User: The target is a short chain dehydrogenase from Rhodobacterales.

Target sequence: MRLQGKCAIVTGGGSGFGEGIAMRFAAEGARVMVADINAEAAARVAEACGGIAQPVDVSDGDSVTAMAGHALEALGQVDILVNNAGVTHLPAPMEEIGEADFDRVIAVNCKSVYLTARALVGHMKARGPARSSMWPPPPVSRRARGSAGTTPRRAG

Starting minibinder: DRLRLSAALEVVLVVDPDGGRYITINPDPEVLDEDEESQELIIELILELFDKALESSDGVILNIPVVR

Predicted structure:
């Protein structure tokens, strides 16, 4: 397993190549967040690969920030960010495309790379290399059943 | 095969002004097709790089180009 102990976000992971990436990374031992604007597709792929689902609009800075926050909370770390979400076709014939439609294509395909990096590179730099531990990620403190103390999870 | 790997994937070490280091892996849009066989080959090439890239950097960003 080449990705044991690693955590990845795959945007556009609910279909197509993104689904293939998510499934293969999970098969290699990664914990995968399947991020997609289609929440049902994200949930389906996440269930299939044992990952977590994240609805996200990668052209929207607040949506991307929420995705990054959820990933850090649920996975504990993000080692790999896959920018796969994209729009390959215009939503209508060319003569019927307004500037707003065109601007959205550019935001999804180009601005999203900036937005996702902005949301996650700070976390990556704060952790540094060689901080990977055995997967699954370390637990946060939590109540044991019956309200007692912390039950740390063994790495590994 | 090593020549194909080198031509198929752009690998860039980014060193930020604060000394942060991350690696971007950027497949060549000309080698990325919609067919399943091409996609599986690119995924395999990426996986061959990940161990060293993840150990030598703060994280890895994989940028899948938008093709046609």
């Amino acid at each position: 397993m080449r990705l044991q102990g690693k955590c990845a976000i795959v945007t556009g992971g609910g279909s197509g190549f993104g689904e293939g990436i998510a499934m293969r990374f999970a098969a290699e031992g990664a914990r995968v967040m399947v991020a997609d604007i289609n929440a049902e597709a994200a949930a389906r792929v996440a269930e299939a690969c044992g990952g977590i689902a994240q609805p996200v609009d990668v052209s929207d800075g607040d949506s991307v920030t929420a995705m990054a926050g959820h990933a850090l909370e649920a996975l504990g770390q993000v080692d790999i960010l896959v920018n796969n979400a994209g729009v390959t076709h215009l939503p209508a014939p060319m003569e019927e495309i307004g500037e707003a439609d065109f601007d959205r294509v550019i935001a999804v395909n180009c601005k999203s790379v900036y937005l996702t990096a902005r949301a996650l590179v700070g976390h990556m730099k704060a952790r540094g290399p060689a901080r990977s531990s055995m997967w699954p990620p370390p637990p946060v403190s939590r109540r044991a059943r019956g309200s007692a103390g912390t039950t740390p999870r063994r790495a590994g | 095969d090593r020549l194909r790997l080198s031509a198929a994937l752009e690998v860039v070490l980014v060193v930020d002004p604060d000394g942060g280091r991350y690696i971007t892996i950027n497949p060549d849009p000309e080698v990325l097709d919609e067919d399943e066989e091409s996609q599986e080959l690119i995924i395999e090439l990426i996986l061959e790089l990940f161990d060293k890239a993840l150990e030598s950097s703060d994280g890895v960003i994989l940028n899948i180009p938008v093709v046609r």

Expert: All structures and binding effects here are computed, and would need experiments to confirm them.

User: Would the D16E+L47F mutant bind better or worse than the incumbent, our starting design?

Expert: Neither; predicted binding is about the same, so the incumbent stays. E16, in the binder's first strand, keeps the salt bridge to target K125. F47, in its second helix, meets the same target residues as leucine: R2, L3, R24, F25 and E28. Binder I43 loses target I21, but both substitutions preserve their chemistry, which may explain the tolerance.

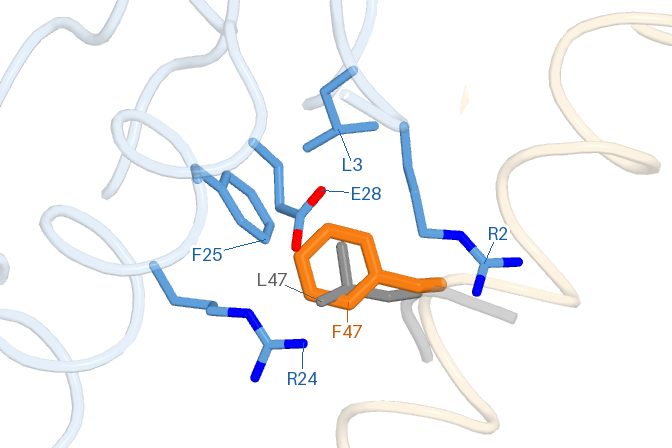
L47F beside target R2, L3, R24, F25 and E28, with the old side chain gray, the new one orange and target residues blue. Only one of the repeated predictions is pictured each time, with dashes for its possible hydrogen bonds; a bond that most other predictions lack is treated as absent in the text.

User: Would L32G+F50I tighten or loosen the grip on the target?

Expert: Loosen it, by prediction. Binder loop residue L32 rests against target F17, a contact glycine cannot supply. In the second helix, I50 keeps target F25 and I80 but loses L3. Both substitutions remove hydrophobic surface, and this pair alone cannot show which matters.

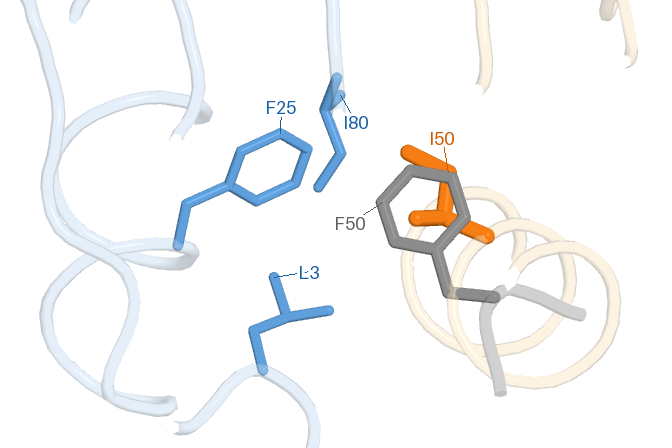
F50I with target L3, F25 and I80.

User: Would you keep D16E+D51Q or drop it?

Expert: Drop it; predicted binding suffers. E16 still pairs with target K125, while Q51 in the second helix lies against target R2, which D51 only grazes. Since D16E is tolerated alongside L47F, losing a negative charge near that arginine is the likelier cause.

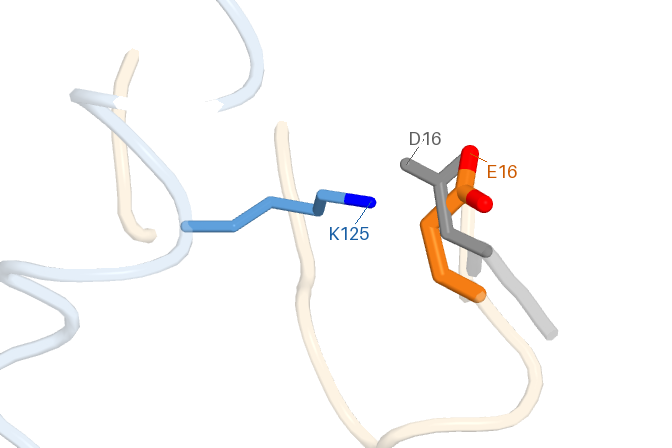
D16E near target K125, with the old binder laid onto the new pose.

User: Is the effect of Q39A+D58S on affinity positive, negative or null?

Expert: Strongly negative, as modelled. A39 in the second helix still touches target F17. Binder loop residue D58 lies against target M124, K125 and G128; serine instead hydrogen-bonds to the M124 backbone and touches R127 and G128. Binder D18 also loses its salt bridge to K125, and L54 loses target D79. Weaker pairing around that lysine may contribute.

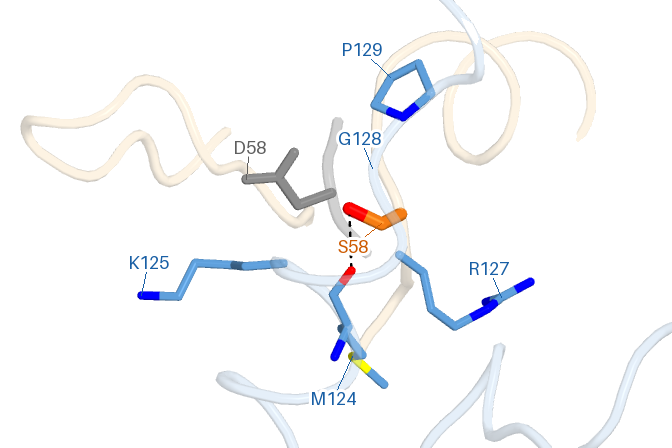
D58S among target M124, K125, R127, G128 and P129.

User: Would F50Y+N63V help or hurt the interaction?

Expert: It is predicted to hurt badly, and no reliable pose emerges. Tyrosine would bring a hydroxyl to the hydrophobic patch of target L3, F25 and I80. Valine, in the binder's third strand, cannot make N63's side-chain hydrogen bond to target N83. Either could be responsible.

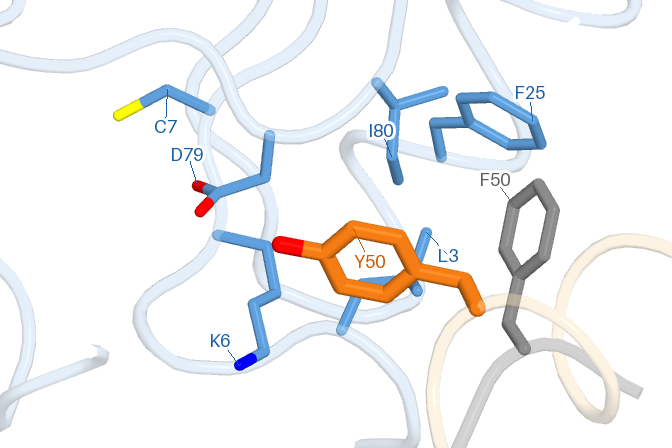
F50Y laid onto the earlier pose, near target L3, F25 and I80.

User: What does I64Q+R68S do to affinity?

Expert: It lowers predicted affinity, and the binder sits differently. I64, in the third strand, contacts target F17, I21 and N84 and makes a backbone hydrogen bond with N83. Terminal R68 only brushes target T88 and H89. Neither replacement holds a steady contact, and losing the hydrophobic I64 seems the larger change.

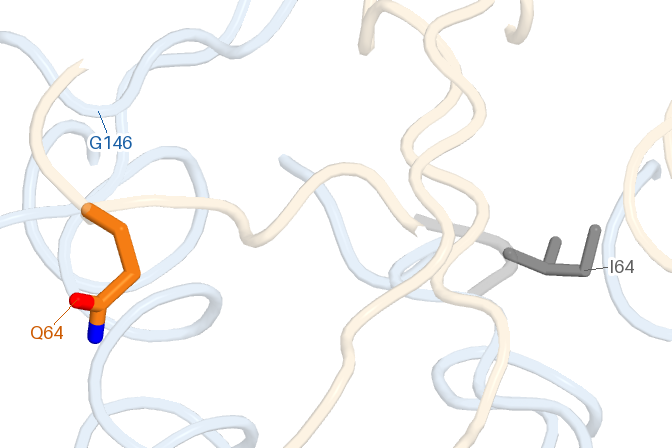
I64Q near target G146, with the old binder laid onto the new pose.

User: Would D18R+E44D bind better or worse than the incumbent?

Expert: Worse, in the prediction, with a shifted pose. Reversing the charge at binder loop position 18 removes a salt bridge to target K125. In the second helix, E44 bridges target R2 and R24, whereas the shorter aspartate reaches only R24. Both losses plausibly count.

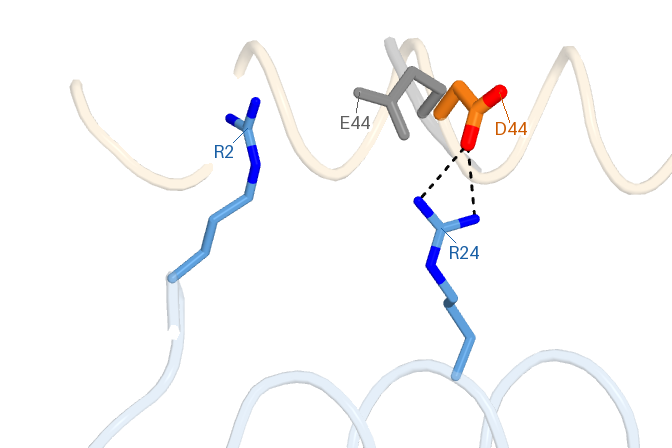
E44D with target R2 and R24.

User: Would D16K+I64A tighten or loosen the grip?

Expert: The modelled grip loosens greatly. K16 touches target M124 instead of pairing with K125, and A64 has no stable contact. As the pose shifts, binder D18 loses K125 and V66 loses target T88 and N109, though I43 gains target G20. A like charge near K125 and a truncated hydrophobic anchor could both be costly.

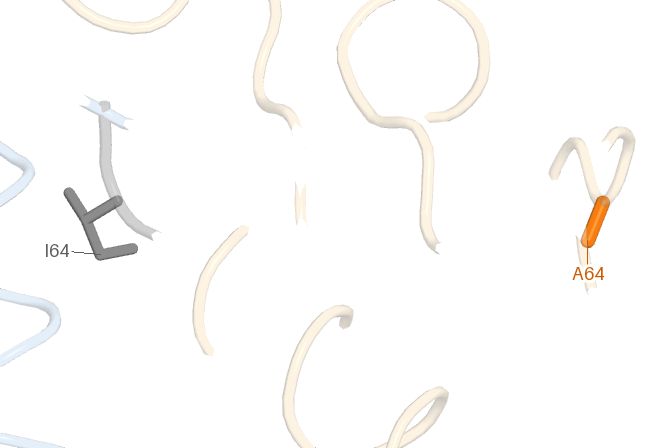
I64A, with the old binder laid onto the new pose and no target residue close enough to draw.

User: Keep or drop G59K+I61F?

Expert: Drop it; predicted binding falls sharply, with no trustworthy pose. G59, in the loop before the third strand, skims target D79 and M124, while I61 sits against target L81. Larger side chains might crowd the pairing of the binder's strand with the target's.

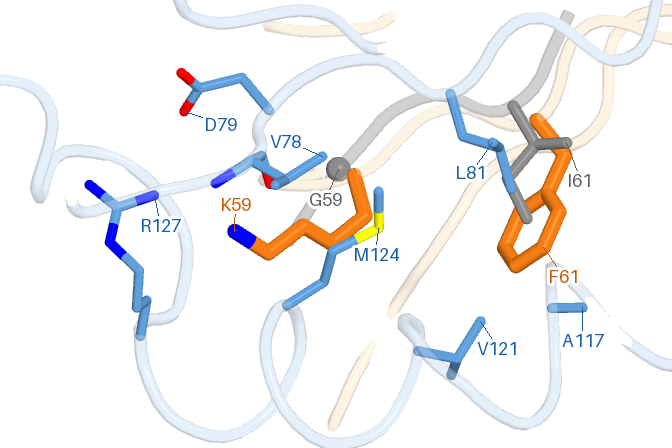
G59K+I61F laid onto the earlier pose, near target D79, L81, V121 and M124.

User: Is the effect of I43E+D58W positive, negative or null?

Expert: Strongly negative, by prediction. In the second helix, I43 covers target F17, I21 and R24; glutamate retains only F17, probably a poor partner for a charge. W58 touches target K125, G128 and P129 but loses M124 and the acidic group. Binder D16 gains packing against K125, while Q39 loses F17 and L54 loses target D79.

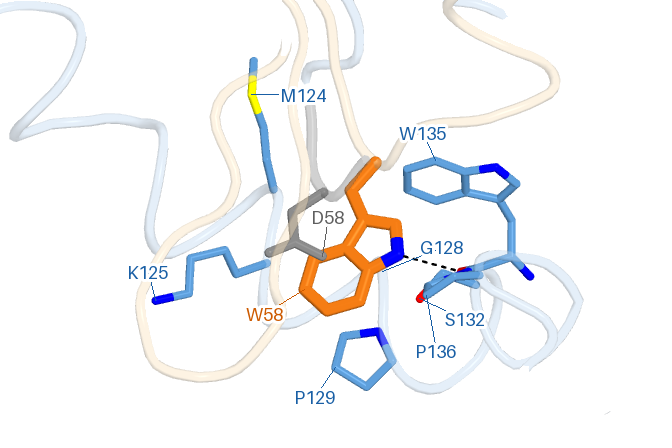
D58W near target M124, K125, G128, P129 and W135.

User: Would S57G+D58N help or hurt?

Expert: Hurt, according to the model. Loop residue S57 has no steady contact, and glycine only skims target R127, G128 and P129. N58 merely brushes P129, which suggests that aspartate's charge matters, although glycine may also loosen the loop. Binder D51 and I61 gain target R2 and M124 respectively, but F50, L54 and V66 lose L3, D79 and T88.

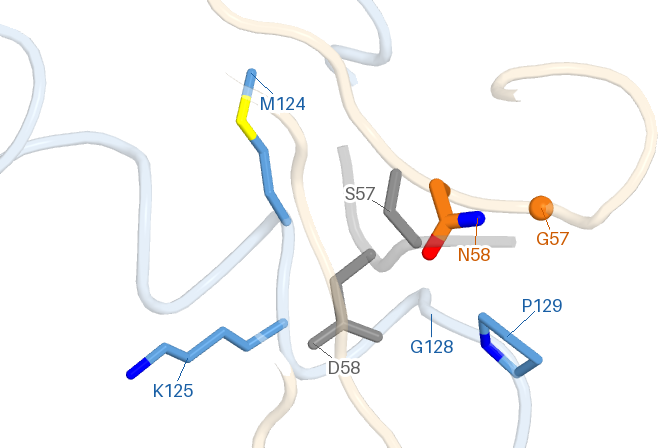
S57G+D58N beside target M124, K125, G128 and P129.

User: What does I42E+L62P do to affinity?

Expert: It lowers computed affinity greatly and changes the pose. E42, in the second helix, contacts target F17, which I42 hardly reaches. L62 makes backbone hydrogen bonds with target L81 and N83 and rests on V82; P62 keeps none of this. Proline lacks a backbone NH, so it likely breaks the strand pairing.

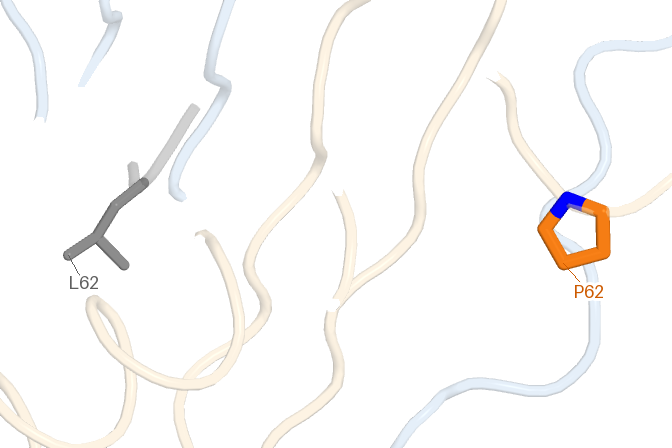
L62P, with the old binder laid onto the new pose and no target residue close enough to draw.

User: Would D16G+L54I bind better or worse than the incumbent?

Expert: Predicted binding is worse. Glycine gives up the salt bridge to target K125. In the second helix, I54 keeps target K6 and I80 but loses D79, and binder D58 loses target M124. The missing acid is a plausible cause, though isoleucine's different branching may contribute.

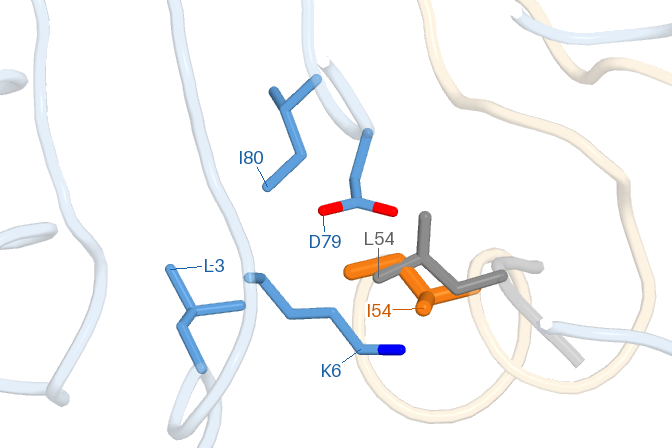
L54I with target L3, K6, D79 and I80.

User: Would L47N+D58E tighten or loosen the grip?

Expert: It is expected to loosen it greatly, and no dependable pose is found. Asparagine puts a small polar group where leucine covers target L3, F25 and their charged neighbours. E58 keeps its charge but is longer, and may not fit beside target K125 and G128. Their effects cannot be separated.

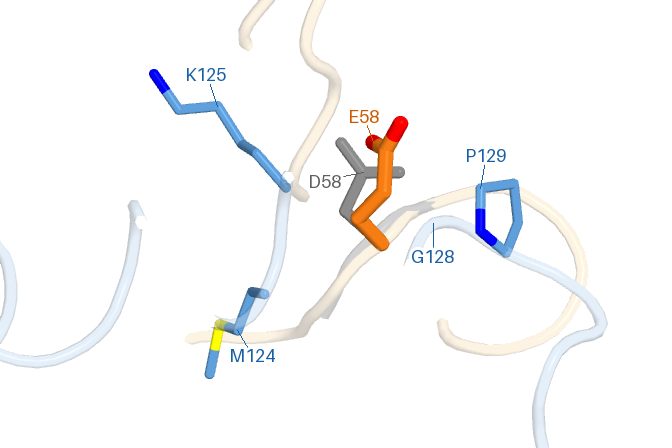
D58E laid onto the earlier pose, near target M124, K125, G128 and P129.

User: Would you keep or drop I42L+R68P?

Expert: Keep it; predicted binding improves, and this mutant becomes the incumbent. L42 settles against target F17, which I42 only grazes. P68 brushes target T88, where arginine brushes both T88 and H89. Better hydrophobic packing or a stiffer tail might help, but neither substitution is tested alone.

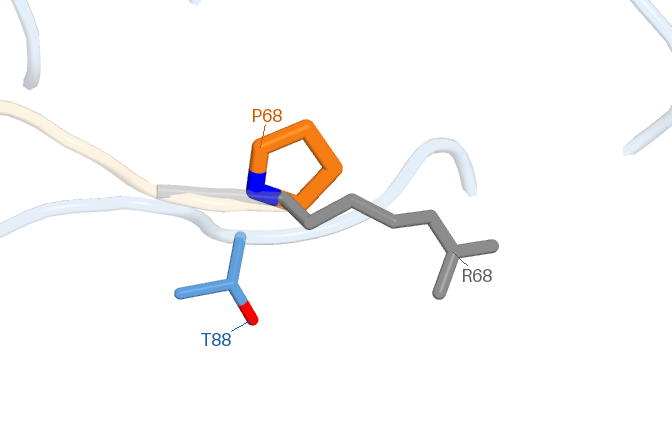
R68P near target T88, with the old binder laid onto the new pose.

User: Is the effect of adding F50I+V66A positive, negative or null?

Expert: Positive, as modelled, so both substitutions join the incumbent. I50 keeps target F25 and I80 but loses L3. In the tail, A66 only skims target G86, V87 and N109, where valine rests on T88 and N109. Binder L47 gains target R2, and D58 loses M124. These contacts don't explain the gain, but tolerance of F50I here points to L32G as the earlier pair's likelier problem.

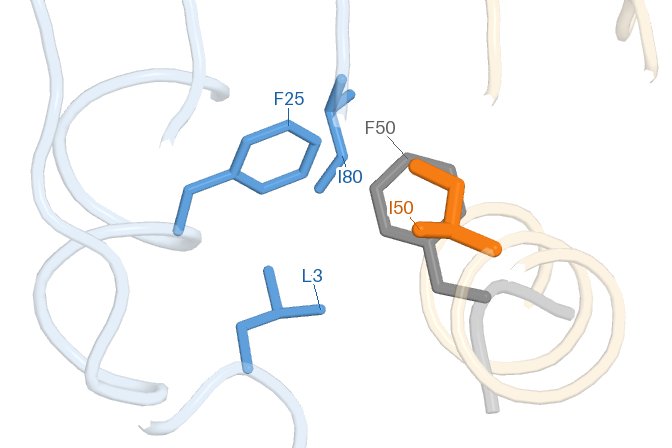
F50I beside target L3, F25 and I80.

User: Would V11A+P68A help or hurt?

Expert: Neither, really; predicted binding holds and the incumbent stays. Position 11, in the first strand, has no steady target contact with either side chain. A68 brushes target T88, much as proline does, suggesting that proline's rigidity is not essential.

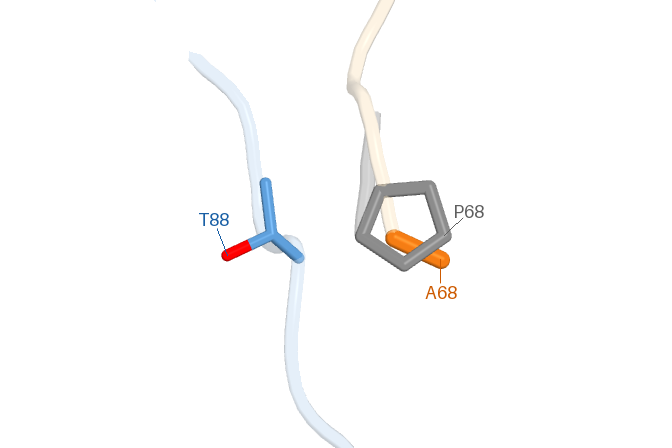
P68A next to target T88.

User: What does S57I+I61L do to affinity?

Expert: It lowers predicted affinity greatly, so the incumbent stays. The binder adopts a different pose, in which I57, like serine, has no steady contact and L61 loses isoleucine's contact with target L81. Beta-branched isoleucine may support the strand better, though a hydrophobic residue at 57 could also disturb the loop.

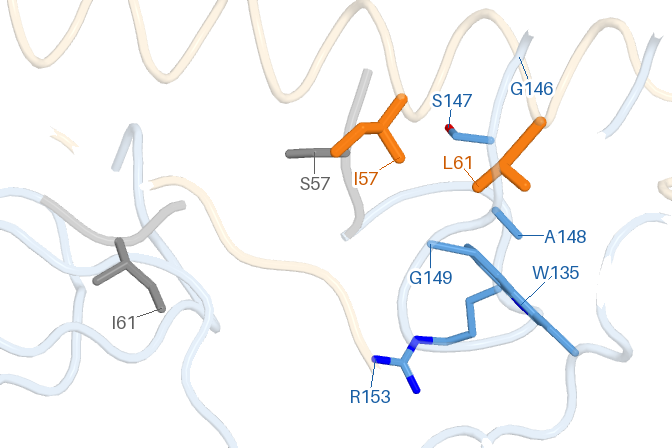
S57I+I61L near target W135, G146, S147 and R153, with the old binder laid onto the new pose.

User: Which design is best overall?

Expert: The one carrying I42L+F50I+V66A+R68P, which is predicted to bind far better than the start.

Final sequence: DRLRLSAALEVVLVVDPDGGRYITINPDPEVLDEDEESQELLIELILELIDKALESSDGVILNIPAVP

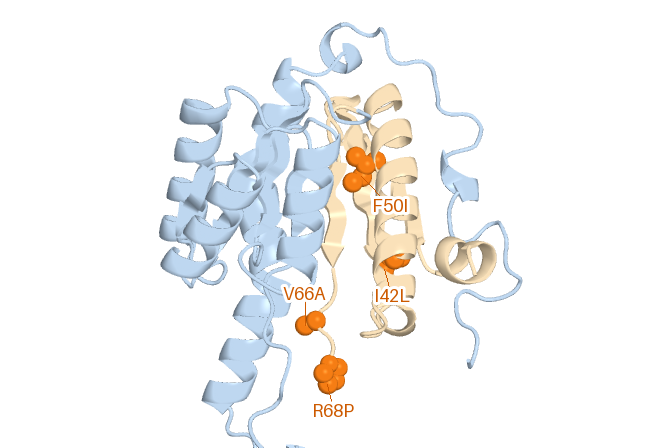
The final complex, with the target pale blue, the binder pale orange and side chains that differ from the start as orange spheres.

User: What does this target want from a binder?

Expert: The predictions favor a paired strand, a hydrophobic helix face and well-placed acids, though paired substitutions leave individual roles uncertain.

Binder V60, L62 and I64 make backbone hydrogen bonds along target D79, L81 and N83. The favored strand keeps I61 against L81, N63 bonded to N83 and I64 against F17 and I21.

On the helix, binder I43, L47, I50 and L54 cover the surface around target F17, F25 and I80, with loop residue L32 also on F17. Phenylalanine appears tolerated at 47. Leucine at 42 accompanies a gain, although its F17 contact is not evident in the final model.

Acids at binder 16 and 18 pair with target K125, and E44 reaches both R2 and R24. Aspartate is favored at 58, where it finally hydrogen-bonds to the target A130 backbone; every mutant replacing it fares worse.

The predictions argue against proline or added bulk in the paired strand, polar residues at the hydrophobic positions, and removing or reversing those negative charges. Tail positions 66 and 68 appear more forgiving, and both accept alanine.